Side-chain chemistry of an antibody against an Orientia TPR protein

How can a binder cover exposed hydrocarbon when charged groups lie right beside it? Shielding a nonpolar side chain from water is generally favorable, while burying a charge without a partner is costly. The target, a TPR repeat family protein from Orientia tsutsugamushi, poses this problem at a site where helices and an adjoining loop mix nonpolar, acidic and basic residues.

The target sequence, possibly one domain of the protein, is: MQHIHNKGYVLSMYSEAIESCNLAIKYNPNCAEAYYRRGMILEKLGKHQEAVENLDIAIKYKPNFAEKLS

The starting binder is an antibody Fv: VH: EVQLVESGGGLVQPGGSLRLSCVASGLTIDDYIMSWVRQAPGKGLEWVSAIDSFSGMPYYSDSVKGRFTISRDSSMNTLYLQMDSLRVEDTAVYFCARYLLLFSSSSNRAVIFFDYWGQGTLVTVSS VL: QSVVTQPPSVSAAPGQKVTISCSGGSFGISYYYVSWYQQLPGTAPKLLIYDNNQRASGIPDRFSGSKSGTSATLDITGLQTGDEADYYCGTRGSTLFGTVFGGGTKLTVL

A model of the two together, with the target as the first chain:
């Protein structure tokens, strides 16, 4: 068993998750959840400034994002 | 009335483990980004960890990453901090806090701040 | 990583005005926003100001905040003995939901 394969598998999962977010944004450019999810993935990849930019966009489109919808 | 009540602090030896709890009332913790902030004796505030309201994804400061685990129990409306491999520098009062996230049109940014805080629980790591 | 700097202490008499500064080297305060917290002795912090100059609910207007360049200030006018506390500024940290706090300022009302 080689630990190197586990790292490559994890990176592939993040890449697929980002592509899914990109498609959601392409079909709905105002999809706050897609920007938020992409931001979370970017944060896990160490791309902190890009993560913050995606969070800003998510909250711009859904200002009450951190609160339960009434 | 919103209340956050921390418990589980105490004296522990270096390398030991401790689990903190924060019981919330007047708010549903699953609806908000919840956070732990600590304050070493005579020192300032330090952000420790947060858990988001959408996917339950955890976030950690570099000082605790790999040693601490944030989690929550929706049925008990309780936030947890599992602290493993404790060090002397982890000695602090640990506060549970609600993290608000708002979009500011004036700054054109998501603005983050802590609007409700618990009273804290003391963790002492000492030989 | 930029350190967020506050004076360690300030003092003034009742009824006077005090100004507490908060400054970062480059990234945090100059690029983002500042929040302010009051910590009365033996208690948890309490939110005073968010988004540079917005007062939290229930905070009297004798507390005010501002930000310019790499510096932010908290002004307290009409100083009361009950204002004696530690004051912290906070700004966005390096992680998505991280916050970096200043070292705190002890306000003494003489």
């Amino acid at each position: 068993m080689q630990h190197i394969h586990n790292k490559g598998y994890v990176l592939s999962m993040y890449s697929e998750a980002i592509e899914s977010c990109n498609l959601a944004i392409k079909y709905n450019p105002n999809c706050a959840e897609a920007y938020y999810r992409r931001g979370m993935i970017l944060e896990k990849l160490g791309k902190h400034q890009e993560a913050v930019e995606n969070l800003d966009i998510a909250i711009k489109y859904k200002p009450n994002f951190a609160e339960k919808l009434s | 009335e919103v209340q956050l009540v921390e418990s589980g602090g105490g004296l522990v030896q270096p390398g030991g483990s401790l689990r903190l709890s924060c019981v919330a009332s007047g708010l549903t913790i699953d609806d908000y980004i919840m956070s732990w902030v600590r304050q070493a004796p005579g020192k300032g505030l330090e952000w420790v960890s947060a858990i988001d309201s959408f996917s339950g994804m955890p976030y950690y400061s570099d000082s605790v990453k790999g040693r601490f685990t944030i989690s929550r129990d929706s049925s008990m409306n309780t936030l947890y901090l599992q602290m493993d491999s404790l060090r002397v520098e982890d000695t602090a009062v640990y506060f549970c806090a609600r993290y608000l996230l708002l979009f500011s049109s004036s700054s054109n940014r998501a603005v983050i701040f802590f609007d409700y805080w618990g009273q804290g629980t003391l963790v002492t790591v000492s030989s | 990583q930029s350190v967020v700097t506050q004076p360690p202490s300030v003092s003034a008499a009742p009824g006077q005005k005090v100004t507490i500064s908060c400054s970062g080297g480059s990234f945090g305060i100059s690029y983002y926003y500042v929040s302010w917290y009051q910590q009365l002795p033996g208690t948890a912090p309490k939110l005073l100001i968010y988004d540079n100059n917005q007062r939290a609910s229930g905070i009297p207007d004798r507390f005010s905040g501002s930000k310019s360049g790499t510096s932010a200030t908290l002004d307290i006018t009409g100083l009361q003995t009950g204002d004696e506390a530690d004051y912290y500024c906070g700004t966005r940290g390096s992680t998505l939901f991280g916050t970096v706090f200043g070292g705190g300022t002890k306000l003494t009302v003489l």

HC and LC denote the binder's heavy and light chains, and numbering runs sequentially along each chain shown. All structures, and all verdicts on whether binding rises, falls or holds steady, come from computation rather than measurement. Each candidate is built on and compared with the baseline, the best design so far.

1. Could HC D52S give the binder a tighter hold on the target? No, the predicted hold is looser. In the baseline, this CDR-H2 aspartate hydrogen-bonds to target Y36. Serine is shorter and uncharged, so it may be a poorer partner for the tyrosine hydroxyl, although the candidate cannot be placed reliably enough to check.

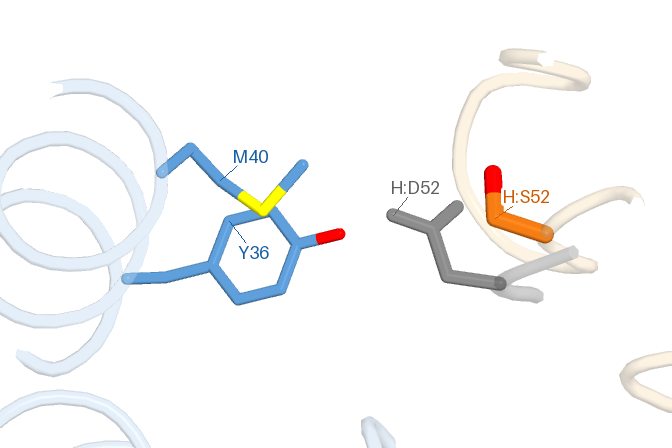
HC D52S is shown near target Y36 and M40, with the old side chain gray, the new one orange and target residues blue. Each close-up shows one of several predicted models, with close polar atoms joined by dashes; the text counts only contacts that most of the models share.

2. Is HC F54I together with HC A110P a gain or a loss for binding? Seemingly a loss, by prediction. HC F54 rests against target Y36 and F65. HC A110, in CDR-H3, touches target L55, D56 and I59, and its backbone hydrogen-bonds to D56. Isoleucine gives up an aromatic face and proline lacks a backbone NH, so either could be responsible. The candidate's own contacts are uncertain.

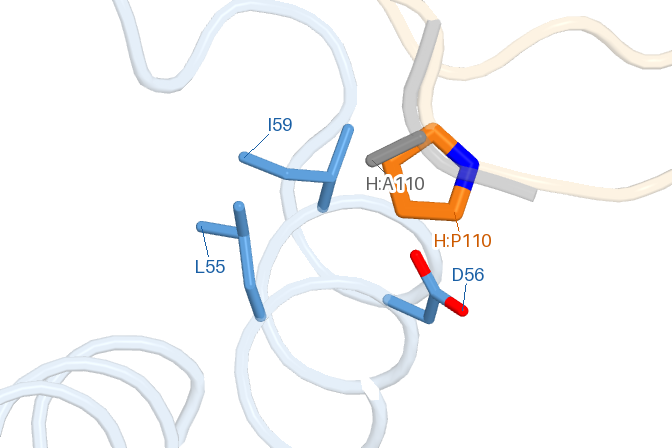
HC A110P is overlaid on the earlier design's pose beside target L55, D56 and I59.

3. Would you expect HC A110Y to loosen the binder's hold? Yes, the modelled hold loosens greatly, and no dependable arrangement emerges. Alanine fits against target L55 and I59 while its backbone reaches D56. A tyrosine ring probably needs more room than this close approach allows.

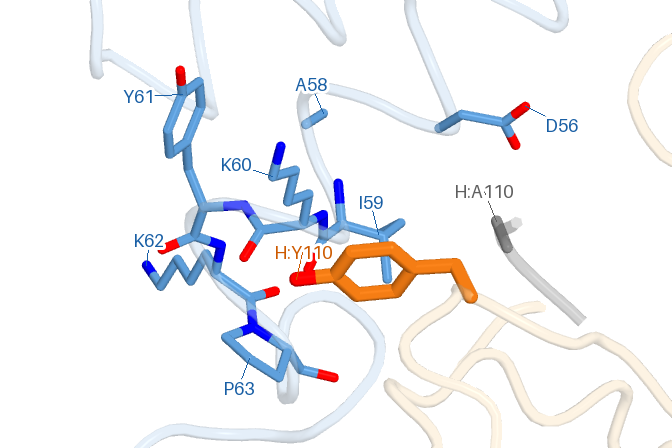
HC A110Y is overlaid on the earlier design's pose, with target D56, I59, K60 and P63 among the residues drawn.

4. Does LC R92Y leave binding better or worse than the baseline? Worse, the prediction says. This CDR-L3 arginine lies against target V52. A rigid ring may fit there less readily than a flexible chain, but where the tyrosine would sit is unresolved.

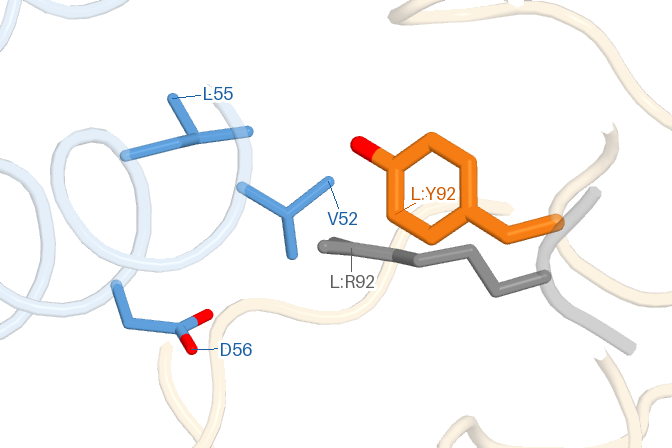
LC R92Y appears with target V52, L55 and D56.

5. Do HC L101Y and HC R109V make a better, worse or equivalent binder? A much worse one is predicted, with no trustworthy placement. In the baseline's CDR-H3, L101 covers target L55 and I59, while R109 forms a salt bridge with target D56. Tyrosine may crowd the nonpolar patch, and valine cannot pair with a charge. Their separate costs are unknown.

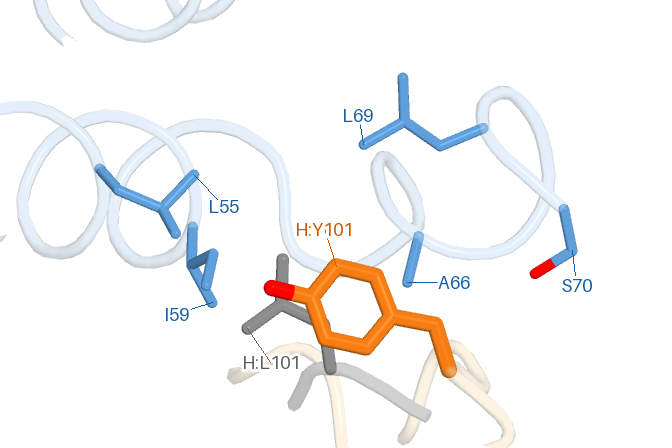
HC L101Y is drawn near target L55, I59 and A66.

6. Could HC L101I tighten the hold? Yes, a tighter hold is predicted. Isoleucine keeps the contacts with target L55 and I59 and adds A66. Elsewhere, HC R109 settles against target D56, and LC Y31 gains packing and a hydrogen bond with target Q49. Moving the branch nearer the backbone seems to improve the fit without changing size or polarity. This candidate becomes the baseline.

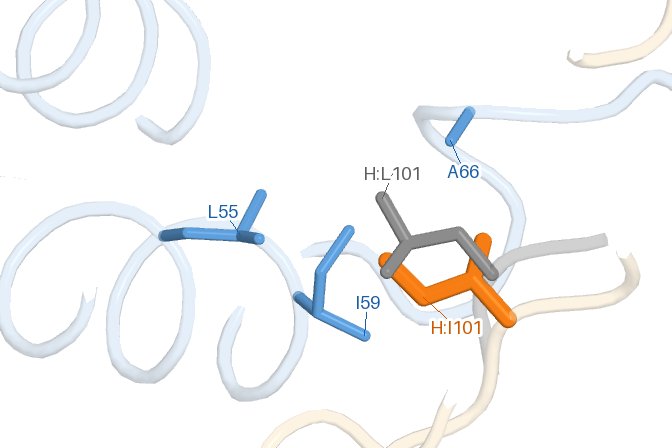
HC L101I is shown with target L55, I59 and A66.

7. Would you call HC I101R with HC N108T a gain or a loss? Seemingly a large loss in computed binding. HC N108 only grazes target D56, whereas HC I101 lies on target L55, I59 and A66. Putting a long, charged side chain on that hydrocarbon is the likelier problem, but the substitutions are not tested apart and the new geometry is unclear.

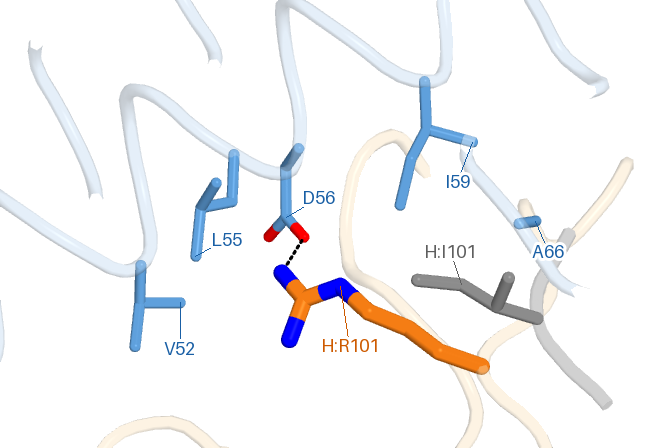
HC I101R appears among target V52, L55, D56, I59 and A66.

8. Would you expect HC L100R and LC S94Y to loosen the hold? No, they are predicted to tighten it. The leucine scarcely reaches target E67, but arginine lies against it and forms a salt bridge. The serine merely brushes target E43 and H48, but tyrosine packs against H48 and hydrogen-bonds to it through the backbone. HC I101 also gains contact with target E67, while HC R109 loses its salt bridge to target D56 and LC Y31 its hydrogen bond to target Q49. Either new side chain could supply the net benefit, and both are carried forward.

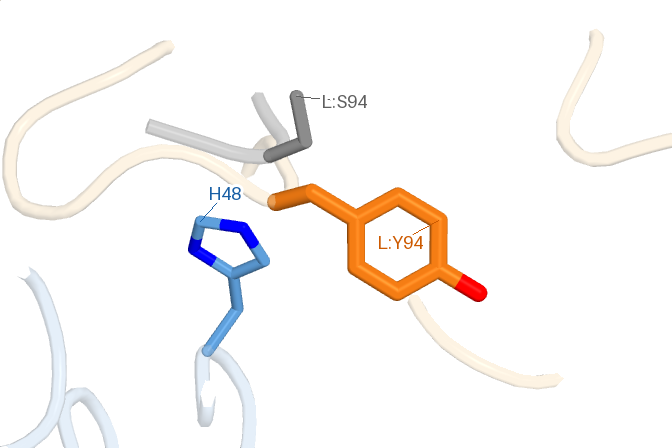
LC S94Y is shown beside target H48.

9. Does HC F103R leave binding better or worse? Better, as modelled. Phenylalanine rests on target I59 and K60. Arginine keeps I59, adds target P63 and hydrogen-bonds to the backbone of K60, while its own backbone bonds to that of P63. Its hydrocarbon stem and polar tip plausibly suit this junction of helix and loop. Among other shifts, the HC P58 backbone gains a hydrogen bond to target K44, and HC I101 lets go of target E67. The substitution joins the baseline.

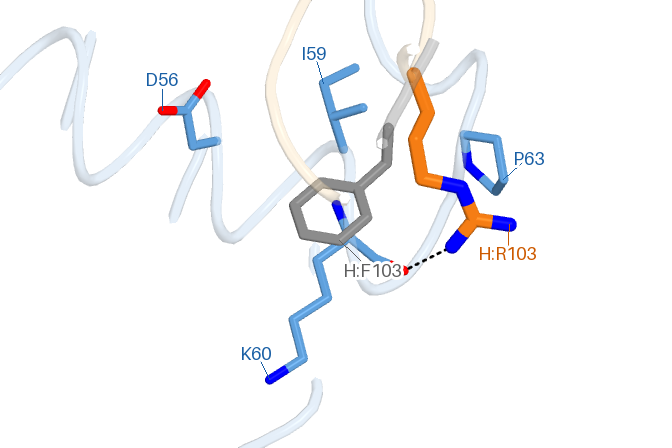
HC F103R is drawn with target D56, I59, K60 and P63.

10. Do HC Y32H, S53D, Y59F and R103K together make a better, worse or equivalent binder? A roughly equivalent one is predicted. HC H32 loses touch with target E67. HC F59 still covers target M40, E43 and K44 but lacks the hydroxyl that bonds to the M40 backbone, and HC K103 likewise keeps its packing without the hydrogen bonds. HC D53 trades bonds to target A66 and K68 for one to Y36, which HC D52 releases. The contacts do not explain why so much change costs so little. The baseline stays.

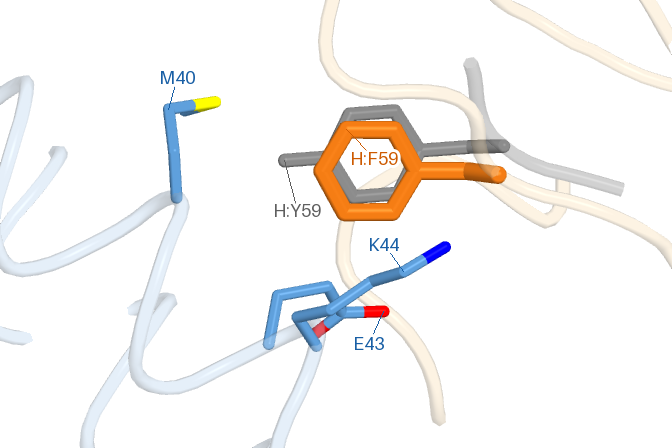
HC Y59F appears with target M40, E43 and K44.

11. Could HC N108S give a tighter hold? No, the computed hold is looser. In the current baseline, the asparagine leans on target K60, whereas serine only skims target D56. HC L102 also loses contact with target N64, suggesting that the shorter side chain leaves CDR-H3 less well seated.

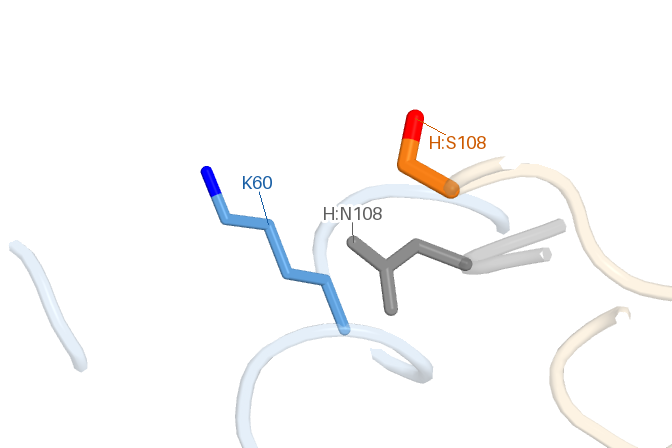
HC N108S is shown near target K60.

12. Is HC S53E a gain or a loss, in your view? The prediction points to a loss. Serine hydrogen-bonds to the backbone of target A66, and its own backbone bonds to target K68. Glutamate touches A66 but bonds to target Y36 instead, while HC D52 loses Y36 and HC F54 loses target F65. An acid here seems to compete with HC D52, as in candidate 10, where the shorter aspartate or the accompanying substitutions may soften the cost.

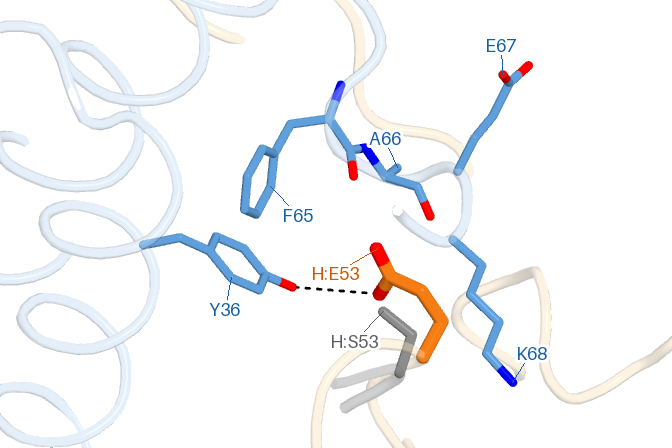
HC S53E is drawn with target Y36 and F65 through K68.

13. Would you expect LC R92K with LC F97L to loosen the hold? Yes, it is predicted to loosen. In the baseline, LC R92 meets target V52 and LC F97 meets target M40. The smaller replacements hardly reach those partners. Thinner nonpolar packing may explain the result, even though LC Y32 picks up contact with V52.

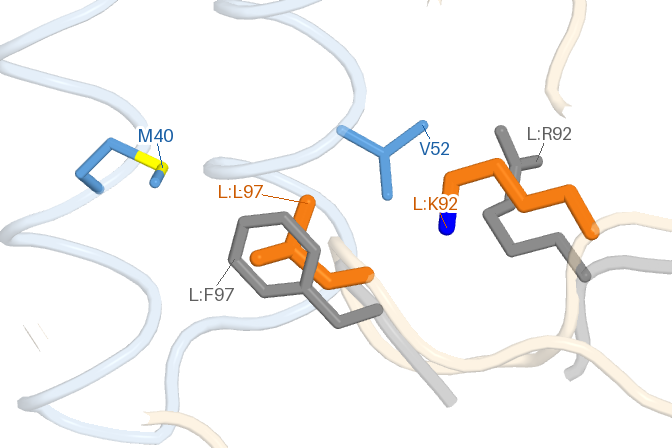
LC F97L and LC R92K appear with target M40 and V52.

14. Does HC F54S, combined with LC I29S, R92K and F97L, leave binding better or worse? Better, according to the prediction. HC S54 gives up the ring's contacts with target Y36, F65, A66 and K68. LC position 29 has no lasting contact before or after, and LC K92 and L97 again touch only lightly. Meanwhile, HC Y32 moves from target E67 to A66, hydrogen-bonding to its backbone, and HC M57 gains target I41. HC D31 and S53 lose hydrogen bonds to the target loop. These exchanges do not clearly explain the gain. Since LC R92K and F97L fare worse as a pair in candidate 13, one or both new serines presumably tip the balance. All four substitutions enter the baseline.

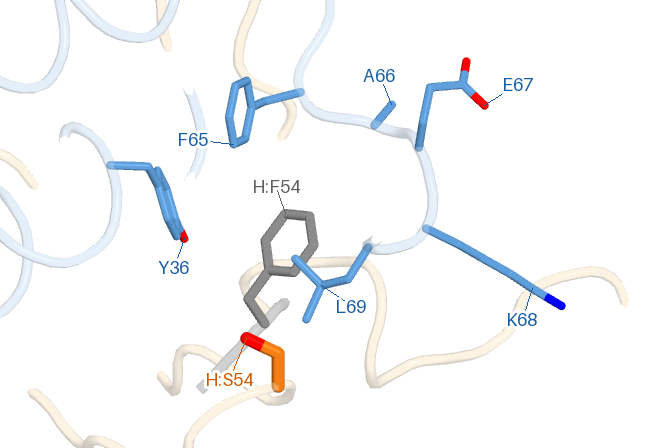
HC F54S is shown with target Y36 and F65 through L69.

15. Do LC Y31N and LC L96N give a better, worse or equivalent binder? A far worse one is expected, with no reliable bound structure. LC Y31 hydrogen-bonds to target Q49 and rests on V52. LC L96 nestles among target E43, V52 and L55, its backbone bonding to E43. Small, polar asparagines probably cover this largely nonpolar surface poorly, though neither can be blamed alone.

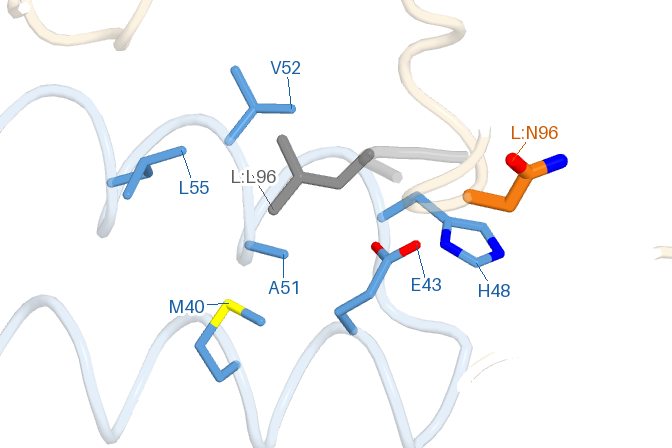
LC L96N is overlaid on the earlier design's pose near target E43, A51, V52 and L55.

16. Could HC R100I with LC L96Y tighten the hold? No, the modelled hold is far looser. HC R100 now hydrogen-bonds to target N64 and lies against A66, and an isoleucine side chain cannot make that bond. Tyrosine may also overfill the space LC L96 occupies beside target V52 and L55. Both explanations rest on the baseline's contacts, because the candidate's position is uncertain.

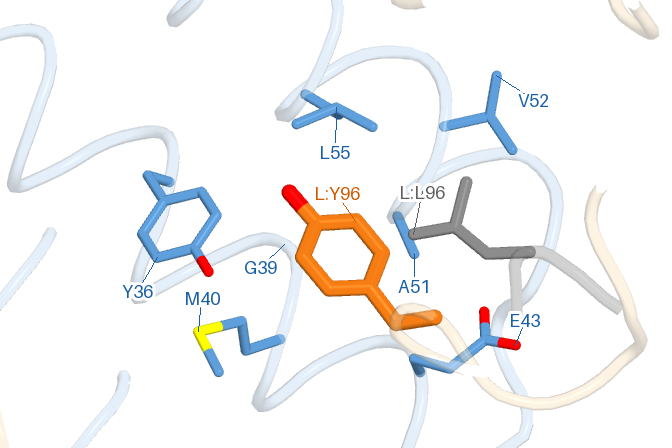
LC L96Y is drawn with target residues including M40, E43, V52 and L55.

17. Are HC T28E, Y59D and A110N, together with LC Y94S, a gain or a loss? Seemingly a heavy loss in predicted binding, with no clear placement. HC T28 has no stable target partner, but HC Y59 spans target M40, E43 and K44, HC A110 fits against target L55 and I59, and LC Y94 covers target H48. Aspartate may repel E43, asparagine may crowd the alanine's niche, and serine removes the ring from H48. Their shares cannot be separated, and the baseline stays.

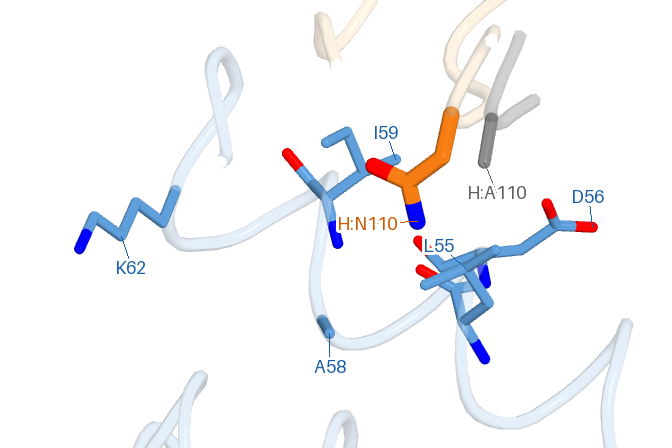
HC A110N is overlaid on the earlier design's pose near target L55, D56 and I59.

The best design overall is candidate 14, predicted to bind far better than the start, with a confidently modelled interface. It carries HC F54S, L100R, L101I and F103R, along with LC I29S, R92K, S94Y and F97L.

Its sequence is: VH: EVQLVESGGGLVQPGGSLRLSCVASGLTIDDYIMSWVRQAPGKGLEWVSAIDSSSGMPYYSDSVKGRFTISRDSSMNTLYLQMDSLRVEDTAVYFCARYRILRSSSSNRAVIFFDYWGQGTLVTVSS VL: QSVVTQPPSVSAAPGQKVTISCSGGSFGSSYYYVSWYQQLPGTAPKLLIYDNNQRASGIPDRFSGSKSGTSATLDITGLQTGDEADYYCGTKGYTLLGTVFGGGTKLTVL

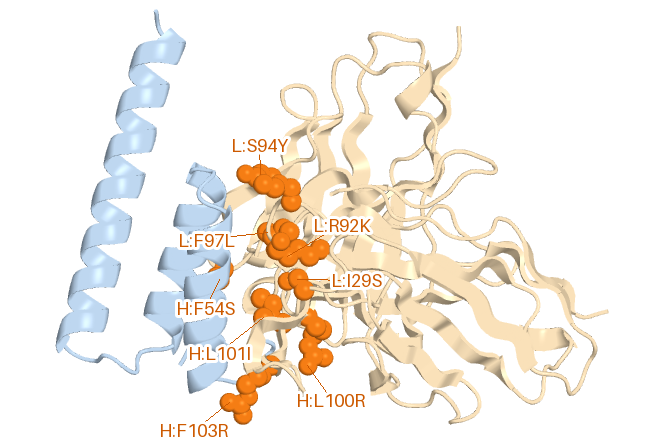
The final complex shows the target in pale blue, the binder in pale orange and side chains that differ from the start as orange spheres.

The predictions favor a closely fitted aliphatic center over target V52, L55 and I59, supplied by isoleucine at HC 101, alanine at HC 110 and leucine at LC 96. Every candidate placing an aromatic or polar side chain at these positions fares much worse, although only HC A110Y tests such a change alone.

Around that center, they favor side chains that both pack and make polar bonds. These include arginines at HC 100 and 103 along the target loop from P63 to E67, HC D52 at target Y36, and tyrosines at HC 59, LC 31 and LC 94 facing target M40, Q49 and H48, respectively. Support for HC R100 and the tyrosines comes only from combined substitutions. HC R109 pairs with target D56 in the final model, though candidate 8 improves while losing that bridge, and the ring at HC 54 is dispensable in the final combination. The predictions argue against shortening HC D52 or N108 to serine, placing glutamate at HC 53 or tyrosine at LC 92, and above all bringing bulk or polarity into the nonpolar center.